# A nanobody against bacterial 6-phospho-beta-glucosidase

The surface that the nanobody covered on bacterial 6-phospho-beta-glucosidase was made of largely hydrophobic strands, a neighbouring helix and the adjoining loops. All structures and binding effects described here came from computation rather than experiment.

Target sequence, possibly one domain of the enzyme: MQALKIAVIGGGSSYTPELIEGIIVRYEQLPVTELALVDVESGREKVEIIAALTRRMLKHKGLEQVAVSVHFTLDEAIRGASFVLTQLRVGQAGGARRR

Starting nanobody: QVQLQESGGGLVQAGGSLRLSCAASGNIFSINLVGWYRQAPGKERELVASIFSNGVTYYADSVKGRFTISRDNAKNTVYLQMNSLKPEDTAVYYCAADTDGIIPVKDYYRDPFDYWGQGTQVTVSS

Modelled complex:
Amino acid sequence: MQALKIAVIGGGSSYTPELIEGIIVRYEQLPVTELALVDVESGREKVEIIAALTRRMLKHKGLEQVAVSVHFTLDEAIRGASFVLTQLRVGQAGGARRR
Amino acid sequence: QVQLQESGGGLVQAGGSLRLSCAASGNIFSINLVGWYRQAPGKERELVASIFSNGVTYYADSVKGRFTISRDNAKNTVYLQMNSLKPEDTAVYYCAADTDGIIPVKDYYRDPFDYWGQGTQVTVSS
């Protein structure tokens, strides 16, 4: 299996579980090997909780082989990564931008 | 649909300071990341510093401790404060913005995006 590491910026965001679900749904097309969650130090507790939730979501889908890591520097998160996910505005569909 | 305009470049003596500004206009809410890049004559463009919408920052090793990237959301402007300048910091500095939400890592370091400023010259004399 080819390495496919994705760095997720703002991984402690409440939006991150929805992003992770989207990745899981598309696993056959995009067989990720590692999800590297990165956030600022002040968000440590939240990103660790989200990492644990992410591991449970993966286990539920039979994808325990996908590594989940937590980082507080970008350098560590993107080492060996193929992509950086920078969009955190999940849930903007249909509403928040109305005039 | 995003326009970027740099300012603040110029000539400065070694050890001096400059602050570069990157003012954004247009569809600014689509911006996920702003990066400062520089290119010296005969050299490849390189990432200097970047700031993500959530506040995560990055600095190249050559500028750590000397340069600071920051954002003023009220003015839709990203700043690069450059202190302790050295002659090797001489380059054209560009700001660039990501609106796609996903970036191949190799593009992040060198050739990131569709939206670029025109560049501002920084010259550091000894």

Numbering runs sequentially along each chain, without an antibody scheme. In the starting model, the binder's CDR3 ran alongside target residues S82 to Q87, hydrogen-bonding to their backbone, and also reached target helix residues L74 and I78. CDR2 covered target I9, G10, D39, L74 and D75, while CDR1 met target T86. Each candidate was made from, and compared with, the best design so far, called the baseline. All changes were in the binder.

## 1. I102W/V105L

Predicted affinity decreased with I102W/V105L. In CDR3, I102 had rested on target F83 and L85, while V105 had fitted against target A81, S82 and F83 and hydrogen-bonded to the S82 backbone. Both replacements were larger and may have crowded the strand, but the complex could not be modelled reliably and neither change was isolated. The baseline stayed.

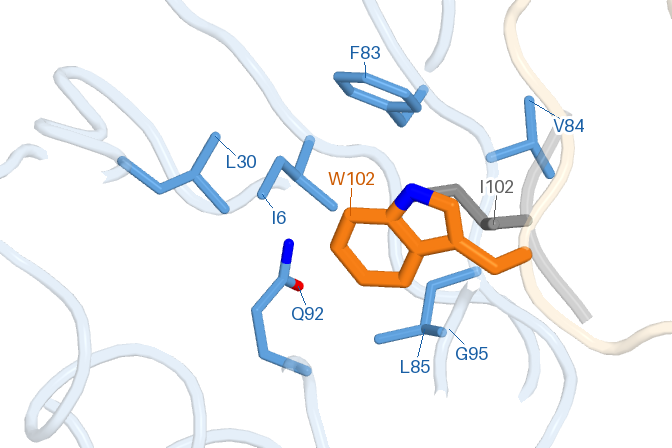
I102W near target F83, V84 and L85, with the old side chain in gray, the new one in orange and target residues in blue. These views use one predicted model apiece and draw its polar contacts as dashes; the text goes by what most predictions agree on, which may be fewer bonds.

## 2. N32M

N32M, in CDR1, weakened the modelled interaction and was dropped. The asparagine had lain against target T86. Methionine is longer and lacks an amide for hydrogen bonding, which may have suited this polar spot less well, although its placement was too uncertain to tell.

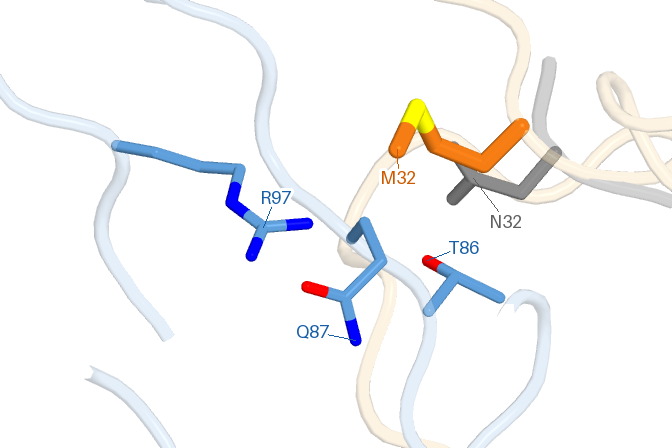
N32M with target T86, Q87 and R97.

## 3. N54V

With N54V, predicted affinity was essentially unchanged, and the baseline stood. The CDR2 valine touched target G10 just as asparagine had, while binder I102 lost contact with target F83. Glycine has no side chain to hydrogen-bond with, which may explain why the amide seemed dispensable.

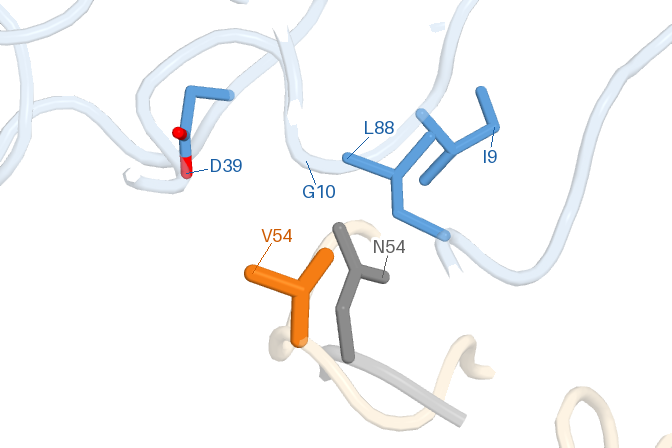
N54V with target I9, G10, D39 and L88.

## 4. N32A/F52P/N54D

The combination N32A/F52P/N54D caused a large decrease in predicted affinity and was discarded. Binder F52 had spanned target I9, L74 and T86, with N32 on target T86 and N54 on target G10. Proline removed the aromatic ring and could have distorted CDR2, alanine shortened the reach of CDR1, and aspartate added negative charge near target D39. With no dependable model, the causes could not be separated.

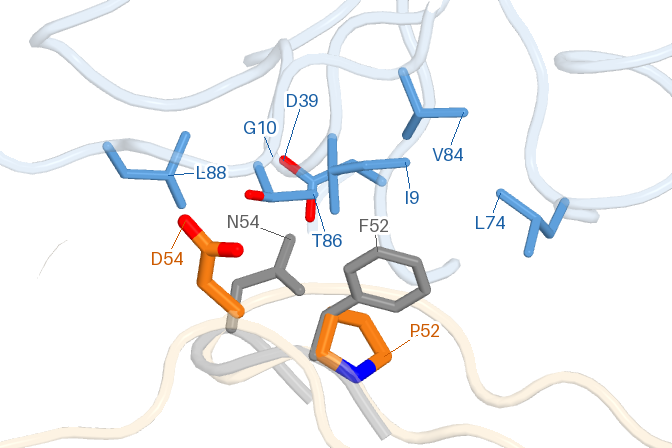
N54D and F52P, laid onto the earlier design's pose, with target I9, G10, D39, L74 and T86.

## 5. I103L

The modelled interaction became weaker with I103L, so isoleucine stayed. This CDR3 residue had paired with target V84 through a backbone hydrogen bond, and the variant had no well-defined binding position. Leucine has the same backbone groups, but beta-branched residues such as isoleucine favor an extended chain and may have supported the pairing better.

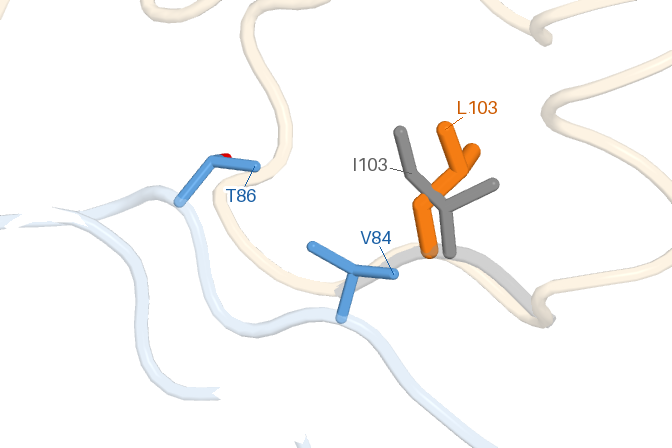
I103L beside target V84 and T86.

## 6. D98V/G101K/I103L

D98V/G101K/I103L lowered predicted affinity and was not kept. In CDR3, D98 had hydrogen-bonded to target T86, G101 to target T86 and Q87, and I103 to target V84. Valine could not replace the aspartate's bond, and lysine added bulk where the chains ran close together. The resulting arrangement was uncertain, however, and I103L had already been unfavorable alone, so the other changes could not be judged.

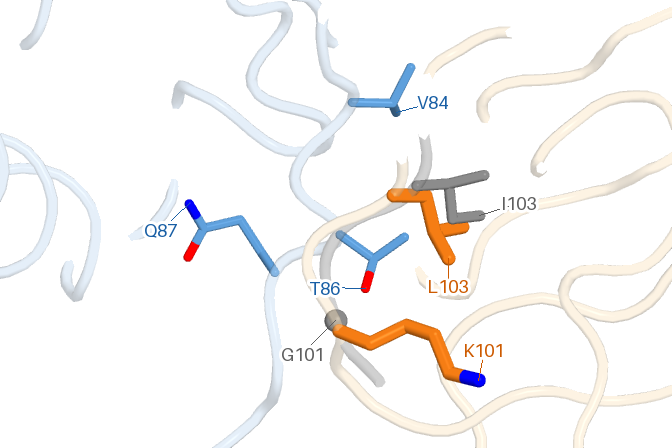
G101K and I103L with target V84, T86 and Q87.

## 7. Y58K

Y58K decreased predicted affinity, leaving the baseline in place. The CDR2 tyrosine had leaned on target L74 and D75. Lysine might in principle have paired with D75, but no trustworthy complex emerged. Binder K64 already formed a salt bridge there, and a charged side chain was plausibly a poorer cover for target L74.

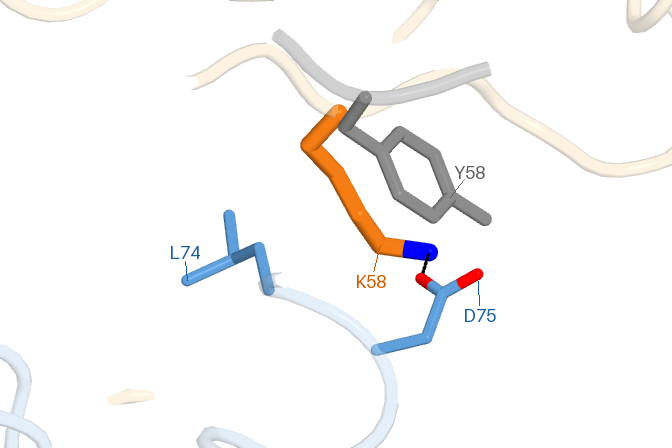
Y58K next to target L74 and D75.

## 8. F52Y/S53M/G101F

The modelled interaction was much weaker with F52Y/S53M/G101F, and the candidate was set aside. Binder F52 had covered target I9, L74 and T86, S53 had grazed target T86 and L88, and G101 had bonded to the backbone of target T86 and Q87. Every change added bulk around target T86, so crowding was a possible cause, though the model was too unreliable to locate it.

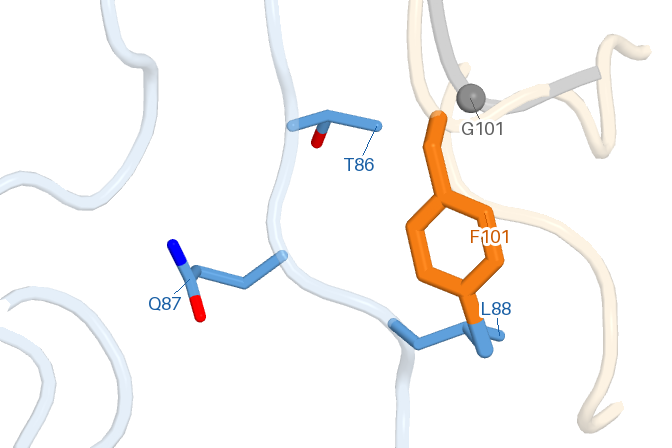
G101F with target T86, Q87 and L88.

## 9. V105Q

Predicted affinity fell sharply with V105Q, which was rejected. The CDR3 valine had nestled against target A81, S82 and F83 while bonding to the S82 backbone. Glutamine left the binder without a clear placement, probably because a long, flexible, polar side chain fitted poorly in this compact, largely nonpolar site.

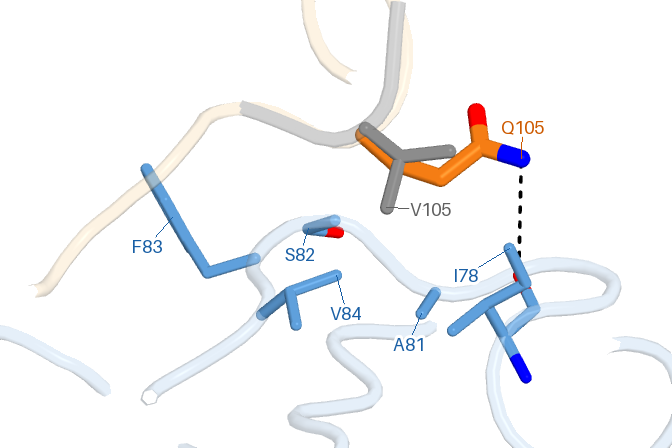
V105Q among target I78, A81, S82, F83 and V84.

## 10. Y108A

Y108A made the modelled interaction far weaker, so tyrosine remained. Its ring had extended from CDR3 onto L74 and I78 of the target helix. No convincing complex was predicted with alanine, whose methyl group was presumably too small to cover these hydrophobic residues.

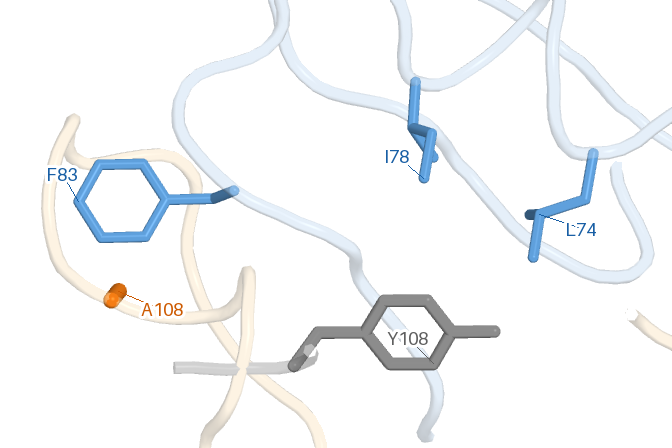
Y108A, laid onto the earlier design's pose, with target L74, I78 and F83.

## 11. N54V/D100G/Y108F

Predicted affinity increased with N54V/D100G/Y108F, which became the baseline. V54 kept the contact with target G10, and F108 kept those with target L74 and I78, suggesting that the tyrosine hydroxyl was unnecessary. In CDR3, D100 had made no consistent contact, whereas G100 brushed target T86 and may have let the loop settle more easily. N54V alone had been neutral, which pointed to the CDR3 changes or the combination without singling out either change.

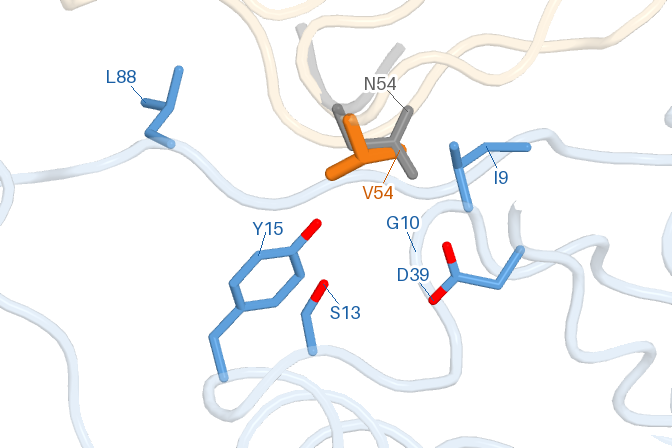
N54V with target I9, G10, S13, Y15, D39 and L88.

## 12. Y58L

Y58L strengthened the modelled interaction and was carried forward. In the baseline, tyrosine had reached only target L74, while leucine touched both L74 and D75. Binder Y109 gained contact with target I78, although binder I102 lost target L85 and binder F108 lost target L74. Taken with the lysine result, this suggested that the helix preferred a compact, uncharged hydrophobic group here.

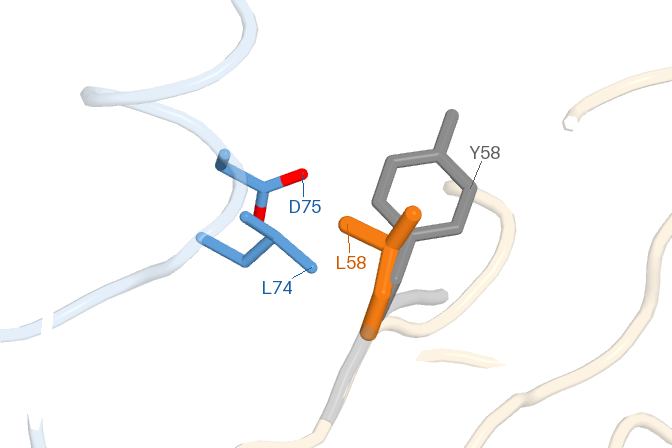
Y58L next to target L74 and D75.

## 13. I102L/P104V

A large drop in predicted affinity followed I102L/P104V, and the pair was dropped. Both CDR3 positions still touched target F83, and L102 also reached target L85, so the contacts did not explain the loss. Giving up proline's rigidity or isoleucine's beta-branching may have made the bound loop shape less favorable, but neither change was tested alone.

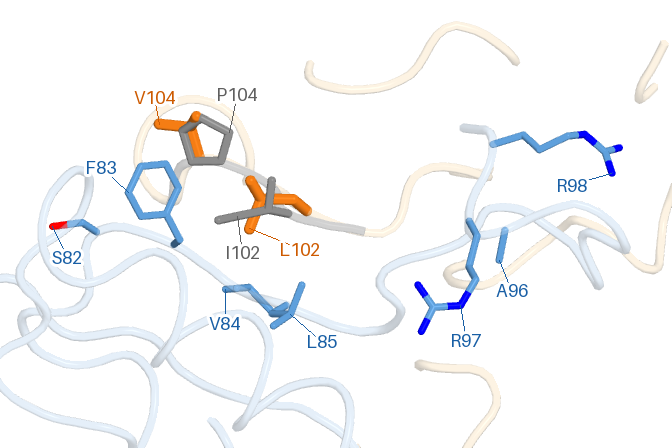
I102L and P104V with target S82, F83, V84 and L85.

## 14. L33I

L33I raised predicted affinity and joined the baseline. The CDR1 leucine had no persistent contact with the target, while isoleucine lightly touched target T86. So faint a contact explained little, and beta-branching may instead have helped position the binder's own loops.

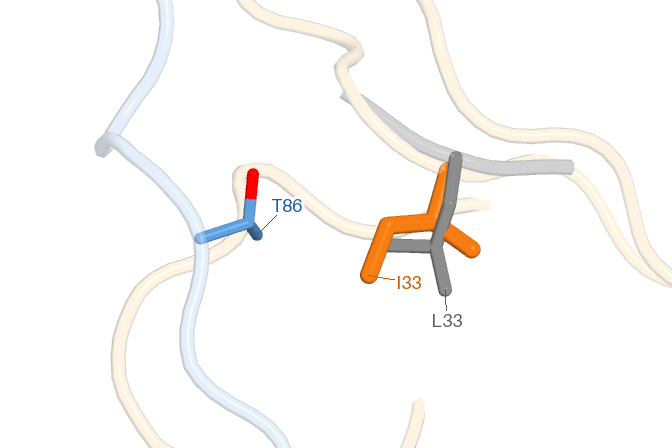
L33I near target T86.

## 15. P112A

The modelled interaction grew stronger with P112A, which was adopted. Neither residue at this CDR3 position made lasting contact with the target, so the interface offered no direct explanation. Releasing proline's backbone restriction may have helped the loop take its bound shape.

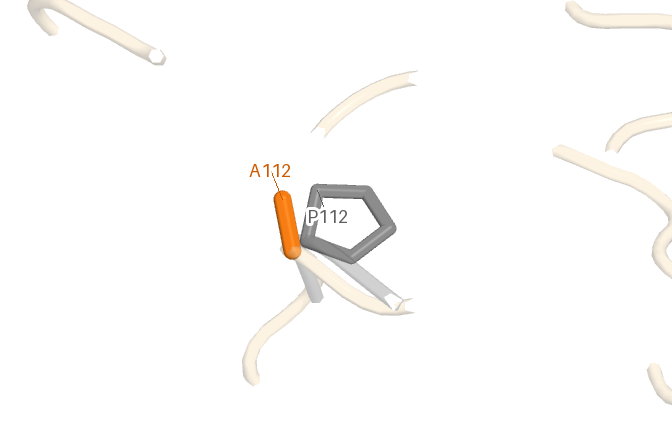
P112A, with no target residue close enough to be drawn.

## 16. F29I/I102F

F29I/I102F left predicted affinity about the same and was not adopted. In CDR1, F29 had touched target G91, whereas I29 made a backbone hydrogen bond to target R89. F102 spread across target I6, L30, F83 and L85, where isoleucine had met only F83. Binder F52 gained a contact and binder G101 a hydrogen bond with target T86, while binder N32 lost its bond to that residue. The wider hydrophobic coverage brought no net benefit in this pairing.

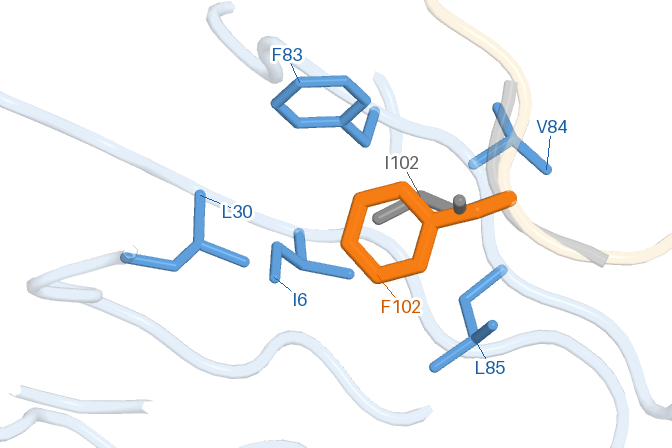
I102F with target I6, L30, F83, V84 and L85.

## 17. N32M

On this baseline, N32M made no appreciable difference to the modelled interaction and was not kept. N32 had hydrogen-bonded to target T86 and the Q87 backbone and touched target R89, while methionine only lay against Q87. Binder I31 also lost its backbone bond to target R89, and binder V56 its contact with target L74. The contacts did not explain the tolerance, but the contrast with candidate 2 suggested that the intervening changes had reduced reliance on the asparagine.

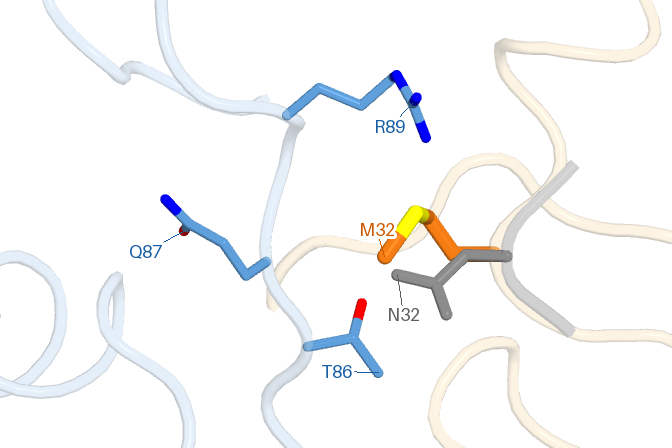
N32M with target T86, Q87 and R89.

## 18. N32M/D111G

Predicted affinity increased with N32M/D111G, making it the new baseline. M32 gave up the asparagine's hydrogen bonds and lay along target Q87 and R89. Binder F52 gained a contact and binder G101 a hydrogen bond with target T86, while binder I31 and T99 lost backbone bonds to target R89. Since N32M alone had been neutral, D111G made the difference, at least alongside methionine. Position 111 had no stable target contact before or after, so glycine probably acted through the shape or charge of CDR3.

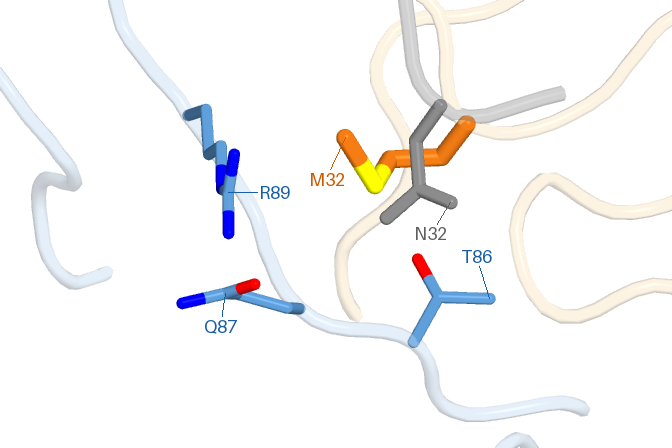
N32M shown with target T86, Q87 and R89.

## The final design

Candidate 18 was the best design overall, carrying N32M/L33I/N54V/Y58L/D100G/Y108F/D111G/P112A. Its predicted affinity was far higher than that of the starting nanobody, and its interface was modelled with confidence.

Final sequence: QVQLQESGGGLVQAGGSLRLSCAASGNIFSIMIVGWYRQAPGKERELVASIFSVGVTLYADSVKGRFTISRDNAKNTVYLQMNSLKPEDTAVYYCAADTGGIIPVKDFYRGAFDYWGQGTQVTVSS

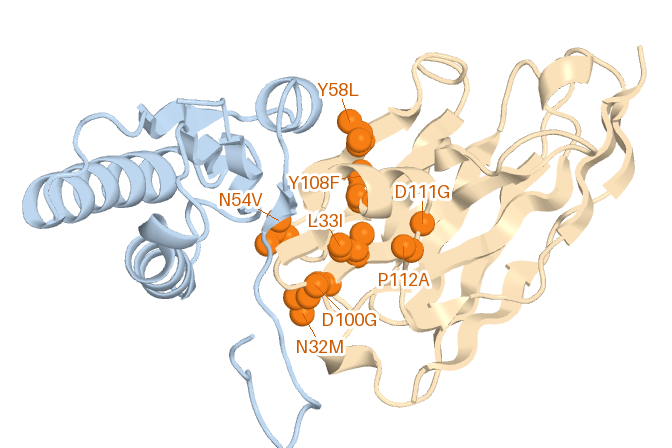
The whole final complex, with the target in pale blue, the binder in pale orange and side chains that differ from the start as orange spheres.

## What this target wants from a binder

The predictions favored a CDR3 whose backbone paired with target S82, V84 and T86 through binder V105, I103 and G101. Isoleucine suited position 103 and compact, nonpolar valine suited 105. Binder I102 and P104 covered target F83. Glycine 101 and proline 104 were replaced only alongside other changes, always unfavorably, so keeping them was the cautious choice.

At the target helix, the models preferred an aromatic ring at binder 108 over I78 and leucine at binder 58 over L74 and D75, with binder K64 retaining its salt bridge to D75. Binder F52 bridged target I9, L74, V84 and T86, though it was never changed alone. Binder 54 accepted asparagine or valine, and methionine at 32 depended on context. Positions with little or no target contact also mattered: isoleucine at 33, alanine at 112 and, within combinations, glycine at 100 and 111 were favored.

The predictions argued against lysine at binder 58, leucine at 103, glutamine at 105 and alanine at 108. They also discouraged adding bulk at several positions along the paired strand at once, and treating extra hydrophobic contact as sufficient evidence of a better design.